# Side-chain swaps in a nanobody against phosphoribosyl-ATP diphosphatase

The target was phosphoribosyl-ATP diphosphatase from Pseudomonadota.

Target sequence: MSLAALAETIARRKGADPDKSWTARLLASPEMAAEKFGEEAVEAIIEAVKGDRDRLVSEAADVIYHLLVMCAVNDITLADIERELERRSAQSGLAEKAARDQKSRG

Starting nanobody, numbered sequentially: QVQLVESGGGMVQPGGSLRLSCAASGFTFSSYDMSWVRRAPGKGPEWVSTITHFLGLTYYADSVKGRFTISRDNAKNTLYLQMNSLKPEDTALYYCARDTDNFGDDSGDFHWGQGTQVTVSS

The two are predicted to dock like this:
């Protein structure tokens, strides 16, 4: 499953009946979503310090999922996050382009 | 293979108590959040309670808060639901559910047991 497919799954679950699934309950409660993200983040840190590679991969996937859930509760999408990352890359590219333009005047 | 076996259901009068158990096998029980879900006659599944695996945080549906207590014994691979002050509307088939990795469809988010029947009537 890709990150985009995961984000679509989370978006479909947003607004679902929280009495019918735990995932829908998390998406309806900012406090629960934040608490679950916090738990997964600490578990990932522990596995990283232990050097347990397979466990870290598993916990990293859980961290990514619950991060996107916590963001979705606050109306922040994966696309919003991607735009911010691209903005940072575009700033690098503009600085590099400016350096090139400066050289060609010499 | 993942197995979840619920027990402890039965018939009780309103105001009574029951304790449900769920014996888990085929996976690392202590690594998974666990839930109770119920299905009343003619209705779809209703989430009842969840206990998280790391900090043991507990969450309850509004309809059962203050009456039901979820707990787990990781040494025995067992999940529990203590049900007090039972009401006729608590009549349902109760399922033990393991949270999946949350990456599939809503209906596929849990591994389910076979359920145990709770009937509350005078």

All structures and binding outcomes here were computed predictions rather than measurements.

## CDR2 and CDR1 along the target's helices

Round 1 put glutamine in place of the binder's His53, which lay against target Glu43 and hydrogen-bonded to it. As modeled, the swap appeared to impair binding. The variant could not be placed reliably, so its contacts were unknown. Glutamine can also hydrogen-bond, which suggested that the ring's shape mattered.

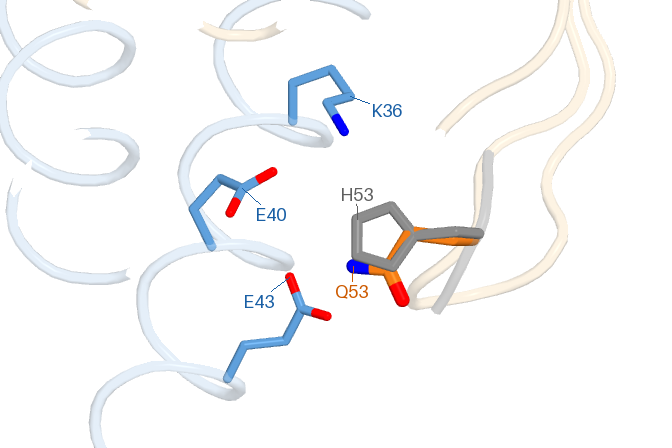
Glutamine (orange) in place of His53 (gray), laid onto the earlier pose, with target Lys36, Glu40 and Glu43 (blue). These views use one predicted model apiece and draw its polar contacts as dashes; the description keeps to bonds found in a majority of the models.

Round 2 tried leucine in place of Phe54, whose ring rested on target Glu39, Val42, Glu43 and Ile46. I'd call this a predicted loser for binding. No dependable pose emerged, but the smaller leucine plausibly covered less of that helix face.

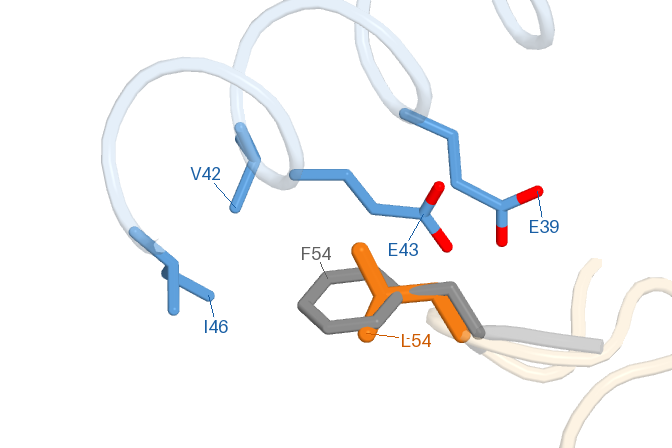
Leucine in place of Phe54, with target Glu39, Val42, Glu43 and Ile46.

Round 3 put arginine in place of Ser31, a CDR1 residue without lasting target contact. Compared with the best design so far, still the starting one, it was predicted to enhance affinity, and it was kept. Arg31 lay against target Arg55. Their like charges should repel, but arginines can stack their flat ends, and such packing may have outweighed the cost.

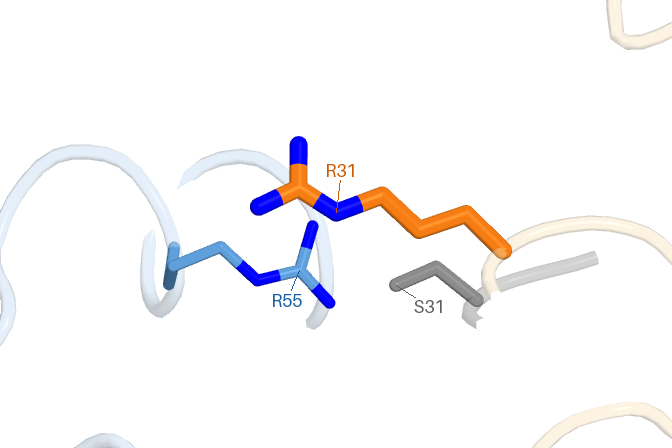
Arginine in place of Ser31, with target Arg55.

Round 4 tried asparagine in place of Tyr59, which touched target Trp22, Met32 and Glu35 and hydrogen-bonded to that glutamate. The variant was expected to bind far less strongly. Its position was uncertain, though asparagine was probably too short to supply either the ring's packing or the hydroxyl's bond.

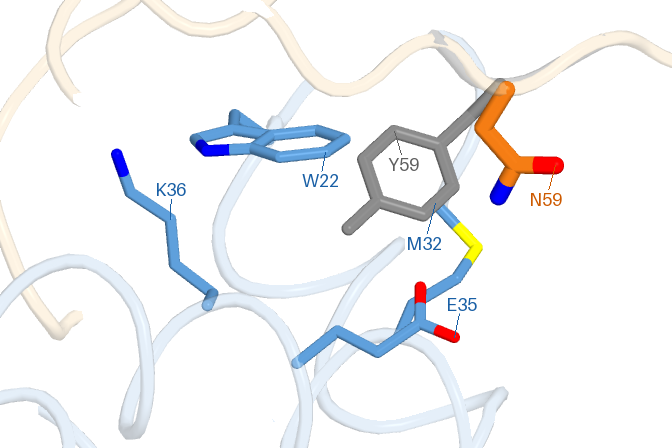
Asparagine in place of Tyr59, laid onto the earlier pose, with target Trp22, Met32 and Glu35.

Round 5 put tryptophan in place of Asp33, which formed a salt bridge with target Lys36 and a hydrogen bond with Trp22, close to the target's like-charged Glu39. With tryptophan there, predicted binding was far worse. The model gave no trustworthy arrangement. Lost charge pairing, crowding or both could have been responsible.

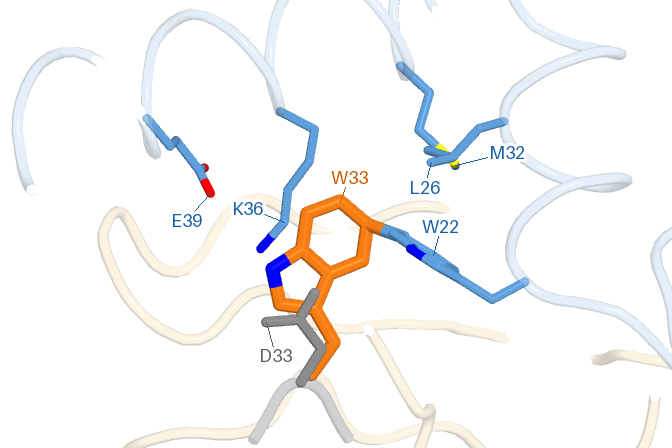
Tryptophan in place of Asp33, with target Trp22, Lys36 and Glu39.

## Charged positions in CDR3 and CDR1

Round 6 tried glutamine in place of Asp105, whose backbone hydrogen-bonded to target Arg13. The modeled swap appeared to leave binding about the same and was not kept. Gln105 only grazed Arg13, suggesting that little depended on this side chain.

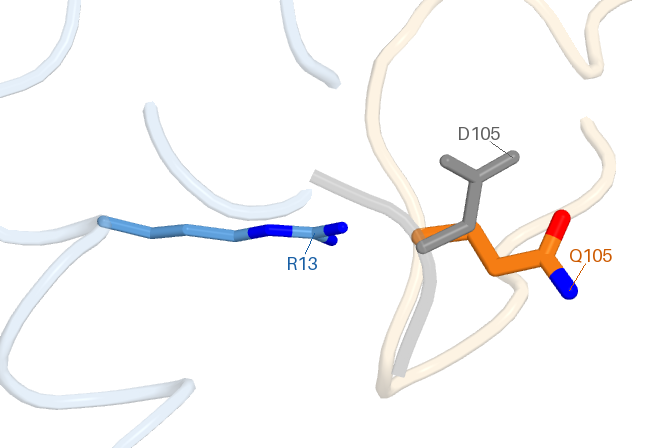
Glutamine in place of Asp105, with target Arg13.

Round 7 put phenylalanine in place of Arg31, the neighbor of target Arg55. On the prediction, I'd call it a loser for binding. Like the original serine, phenylalanine made no consistent contact, so arginine's reach seemed more useful than bulk alone.

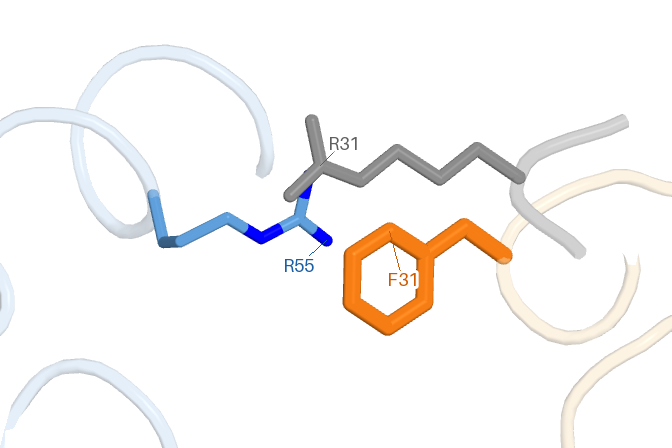
Phenylalanine in place of Arg31, with target Arg55.

Round 8 tried tyrosine in place of Asp33, the partner of target Lys36 and Trp22. Compared with the best design so far, it was predicted to reduce affinity sharply. Its contacts could not be assigned. Both aromatic replacements removed a charge and added bulk, so the site apparently preferred a small acid, although size and charge were never separated.

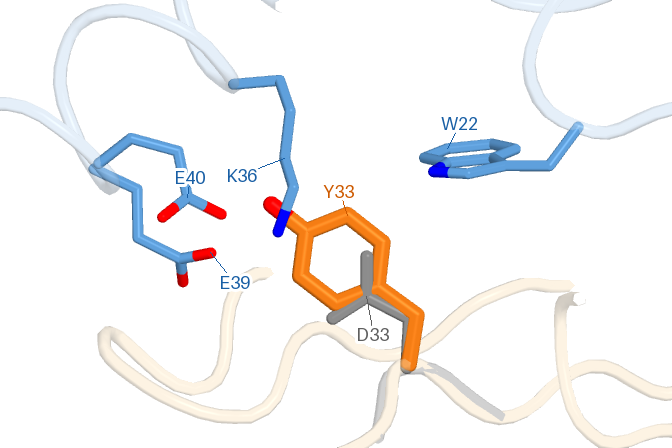
Tyrosine in place of Asp33, laid onto the earlier pose, with target Trp22, Lys36 and Glu39.

## Around target Trp22 and Arg13

Round 9 put isoleucine in place of Asp99, a CDR3 residue lying against target Trp22. The variant was expected to bind far more strongly, and the swap was carried forward with Arg31. Ile99 touched the same tryptophan, while binder Tyr59 lost its contact there, so new partners did not explain the gain. A hydrophobic side chain probably suited the indole ring better than a carboxylate, which is costly to withdraw from water.

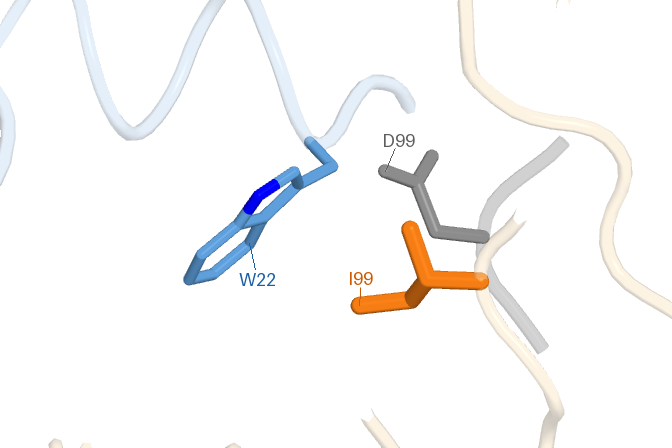
Isoleucine in place of Asp99, with target Trp22.

Round 10 tried asparagine in place of Ser107, which just brushed target Arg13. With asparagine there, the modeled target was engaged about as well as before, and serine stayed. Asn107 had no persistent partner, consistent with a peripheral position, although binder Trp47 gained contact with target Met32.

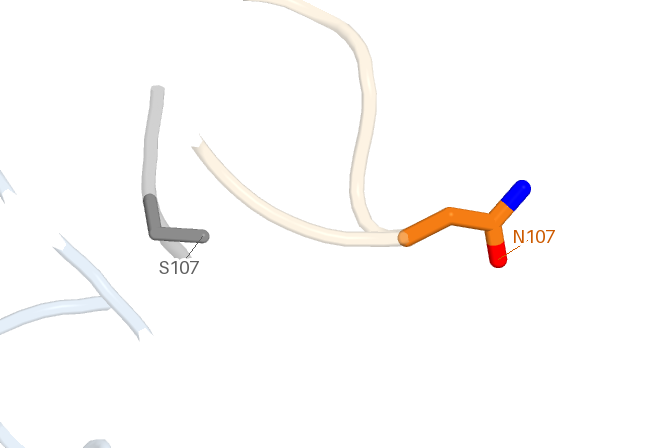
Asparagine in place of Ser107, with the earlier binder laid onto the new pose and no target residue near enough to draw.

Round 11 put glutamine in place of Thr50, a CDR2 residue touching target Trp22. In the model, this appeared to impair binding. Gln50 still met Trp22, but binder Trp47 traded that residue for target Met32, and binder Pro45 lost target Lys20. A new salt bridge from binder Asp106 to target Arg13 did not compensate. The longer polar side chain may have fitted poorly beside the ring.

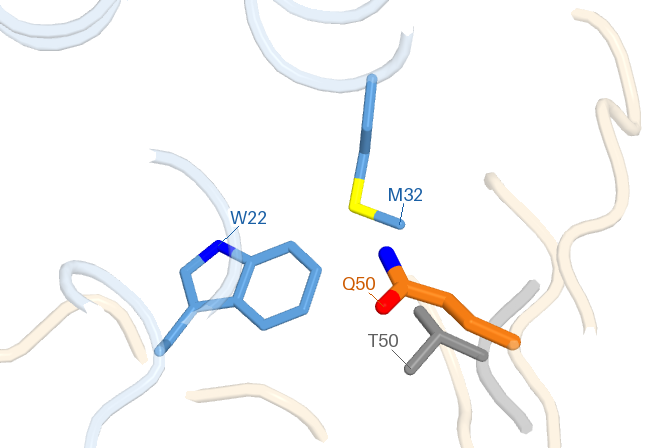
Glutamine in place of Thr50, with target Trp22 and Met32.

Round 12 tried leucine in place of Gly104, which only skimmed target Met1 and Arg13. I'd call it neutral for predicted binding, and glycine stayed. Leu104 reached target Met1, Leu6 and Thr9. Binder Phe103 lost Met1 but gained a backbone hydrogen bond to target Arg13, which also formed a salt bridge with binder Asp106. The added contacts brought no clear benefit, perhaps because rearranging the loop had its own cost.

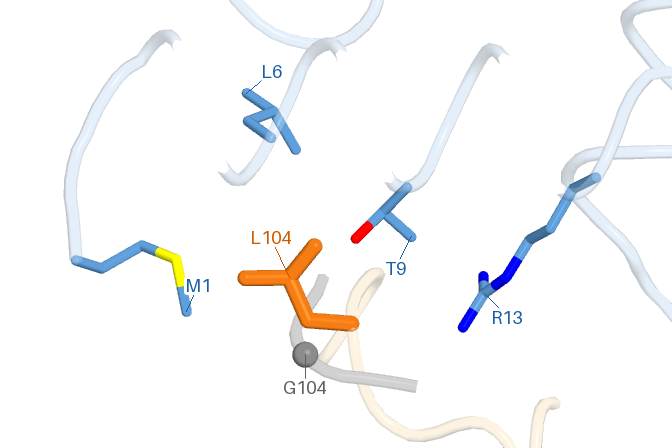
Leucine in place of Gly104, with target Met1, Leu6, Thr9 and Arg13.

Round 13 put isoleucine in place of Asp101, which had no regular partner on the target. Against the best design so far, it was predicted to enhance affinity, and it joined Arg31 and Ile99. Ile101 settled against target Trp22 and Tyr65. Binder Trp47 exchanged target Trp22 for Met32, and binder Leu57 gained target Glu39. The likely benefit was hydrophobic packing on aromatic rings that aspartate had not engaged.

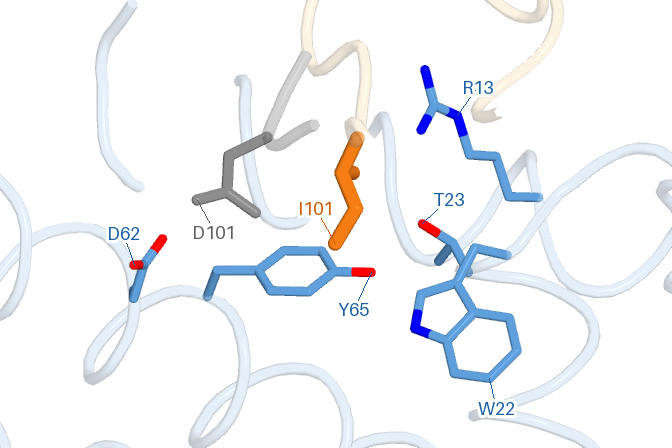
Isoleucine in place of Asp101, with target Trp22, Tyr65 and nearby residues.

Round 14 tried glutamate in place of Asp109, which formed a salt bridge with target Arg13, touched Ser21 and Trp22, and hydrogen-bonded to the Trp22 backbone. The variant was expected to bind about as strongly and was set aside. Glu109 kept the salt bridge and added hydrogen bonds to target Ser21 and Thr23. Ordering a more flexible side chain may have offset those bonds.

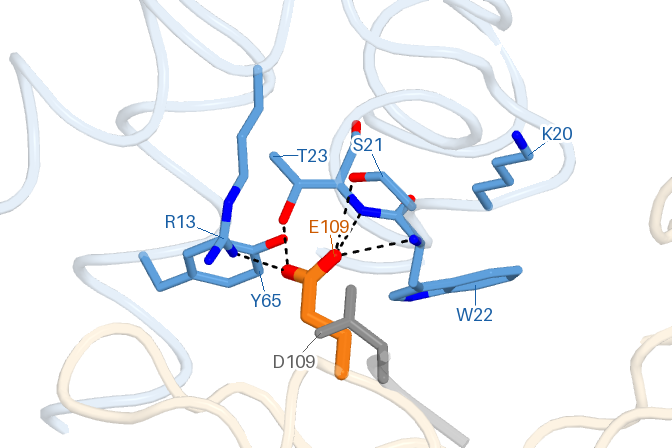
Glutamate in place of Asp109, with target Arg13, Ser21, Trp22 and Thr23.

## Across the CDR2 and CDR3 surfaces

Round 15 put phenylalanine in place of Leu57, which leaned on target Glu39. With the ring installed, predicted binding roughly matched that of the best design so far, and leucine stayed. Phe57 touched target Glu35 as well as Glu39, binder Thr52 gained target Lys36, and binder Pro45 lost target Lys20. Extra nonpolar surface probably earned little against acidic neighbors.

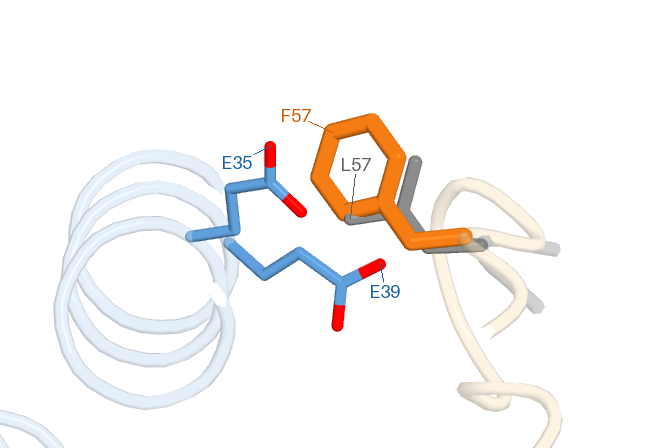
Phenylalanine in place of Leu57, with target Glu35 and Glu39.

Round 16 tried glutamate in place of Asp106, which lacked a stable target contact. As modeled, the swap appeared to leave binding essentially unaffected, and it was not retained. Glu106 reached target Arg13 and formed a salt bridge. That may have added little because binder Asp109 already paired with the same arginine.

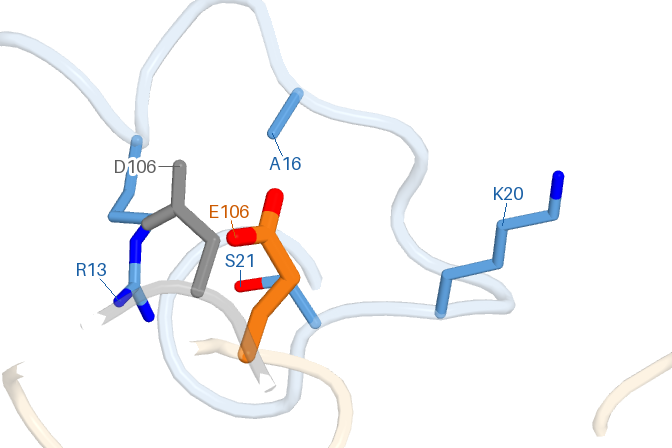
Glutamate in place of Asp106, with target Arg13, Ala16, Lys20 and Ser21.

Round 17 put serine in place of Thr50, beside target Trp22. I'd call this neutral for computed binding, so threonine remained. Serine still touched the ring. Taken with the glutamine result, this suggested that the position could spare a methyl group but did not welcome a longer polar chain.

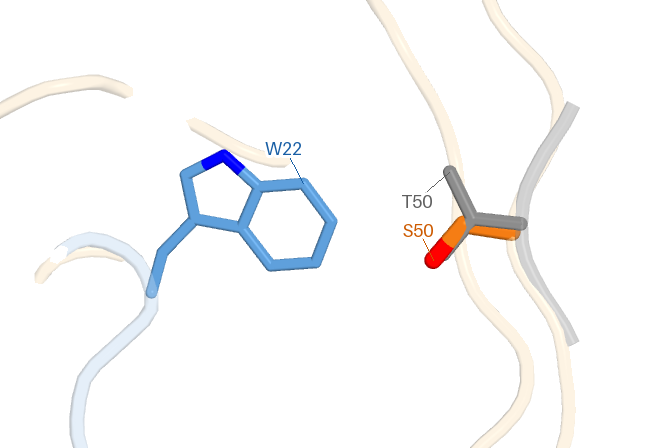
Serine in place of Thr50, with target Trp22.

Round 18 tried tyrosine in place of Ile101, which rested against target Trp22 and Tyr65. Compared with the best design so far, it was predicted to roughly preserve affinity, and isoleucine stayed. Tyr101 kept both contacts and added a hydrogen bond to Trp22. Covering those rings seemed to be what counted, whether the side chain was aliphatic or aromatic.

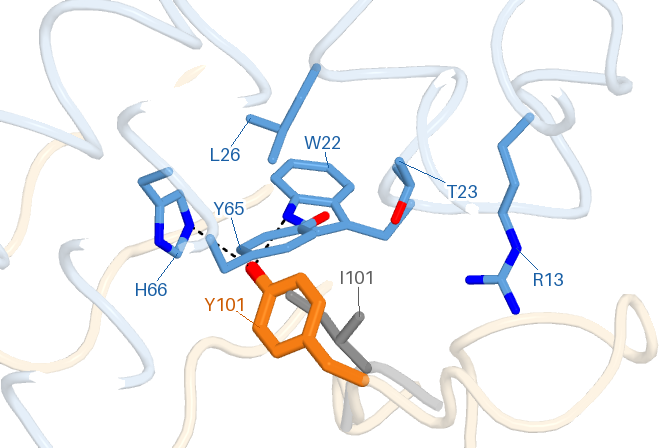
Tyrosine in place of Ile101, with target Trp22, Tyr65 and nearby residues.

## The whole interface

The best design overall carried arginine in place of Ser31 and isoleucine in place of both Asp99 and Asp101. It was predicted to bind far better than the start, with a confidently modeled interface.

Final sequence: QVQLVESGGGMVQPGGSLRLSCAASGFTFSRYDMSWVRRAPGKGPEWVSTITHFLGLTYYADSVKGRFTISRDNAKNTLYLQMNSLKPEDTALYYCARITINFGDDSGDFHWGQGTQVTVSS

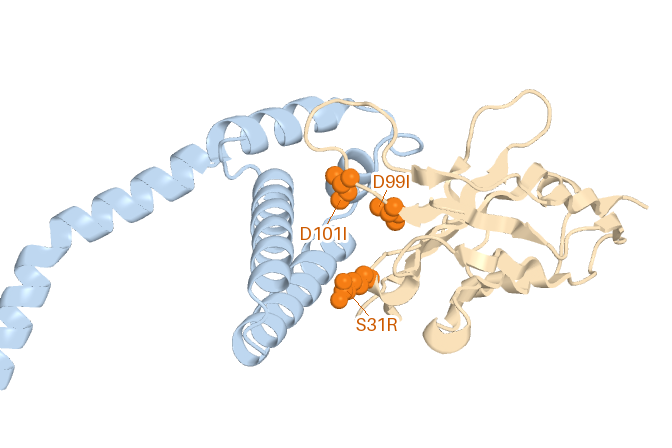
The final complex, with the target pale blue, the binder pale orange and the side chains that differ from the start as orange spheres.

The predictions favored hydrophobic cover for the target's Trp22 and Tyr65, supplied by isoleucine at binder position 99 and isoleucine or tyrosine at 101, with a small threonine or serine at 50. Along the helices, they favored binder Asp33 opposite target Lys36, Tyr59 reaching target Met32 and Glu35, His53 at target Glu43, Phe54 over target Val42 and Ile46, and Arg31 beside target Arg55. Either acid served at binder position 109, opposite target Arg13.

They disfavored aspartate at binder positions 99 and 101, aromatic bulk at 33, phenylalanine at 31, glutamine at 50, and the ringless replacements tried at 53, 54 and 59. Swaps at 57 and from 104 to 107 made little predicted difference, even when they added contacts.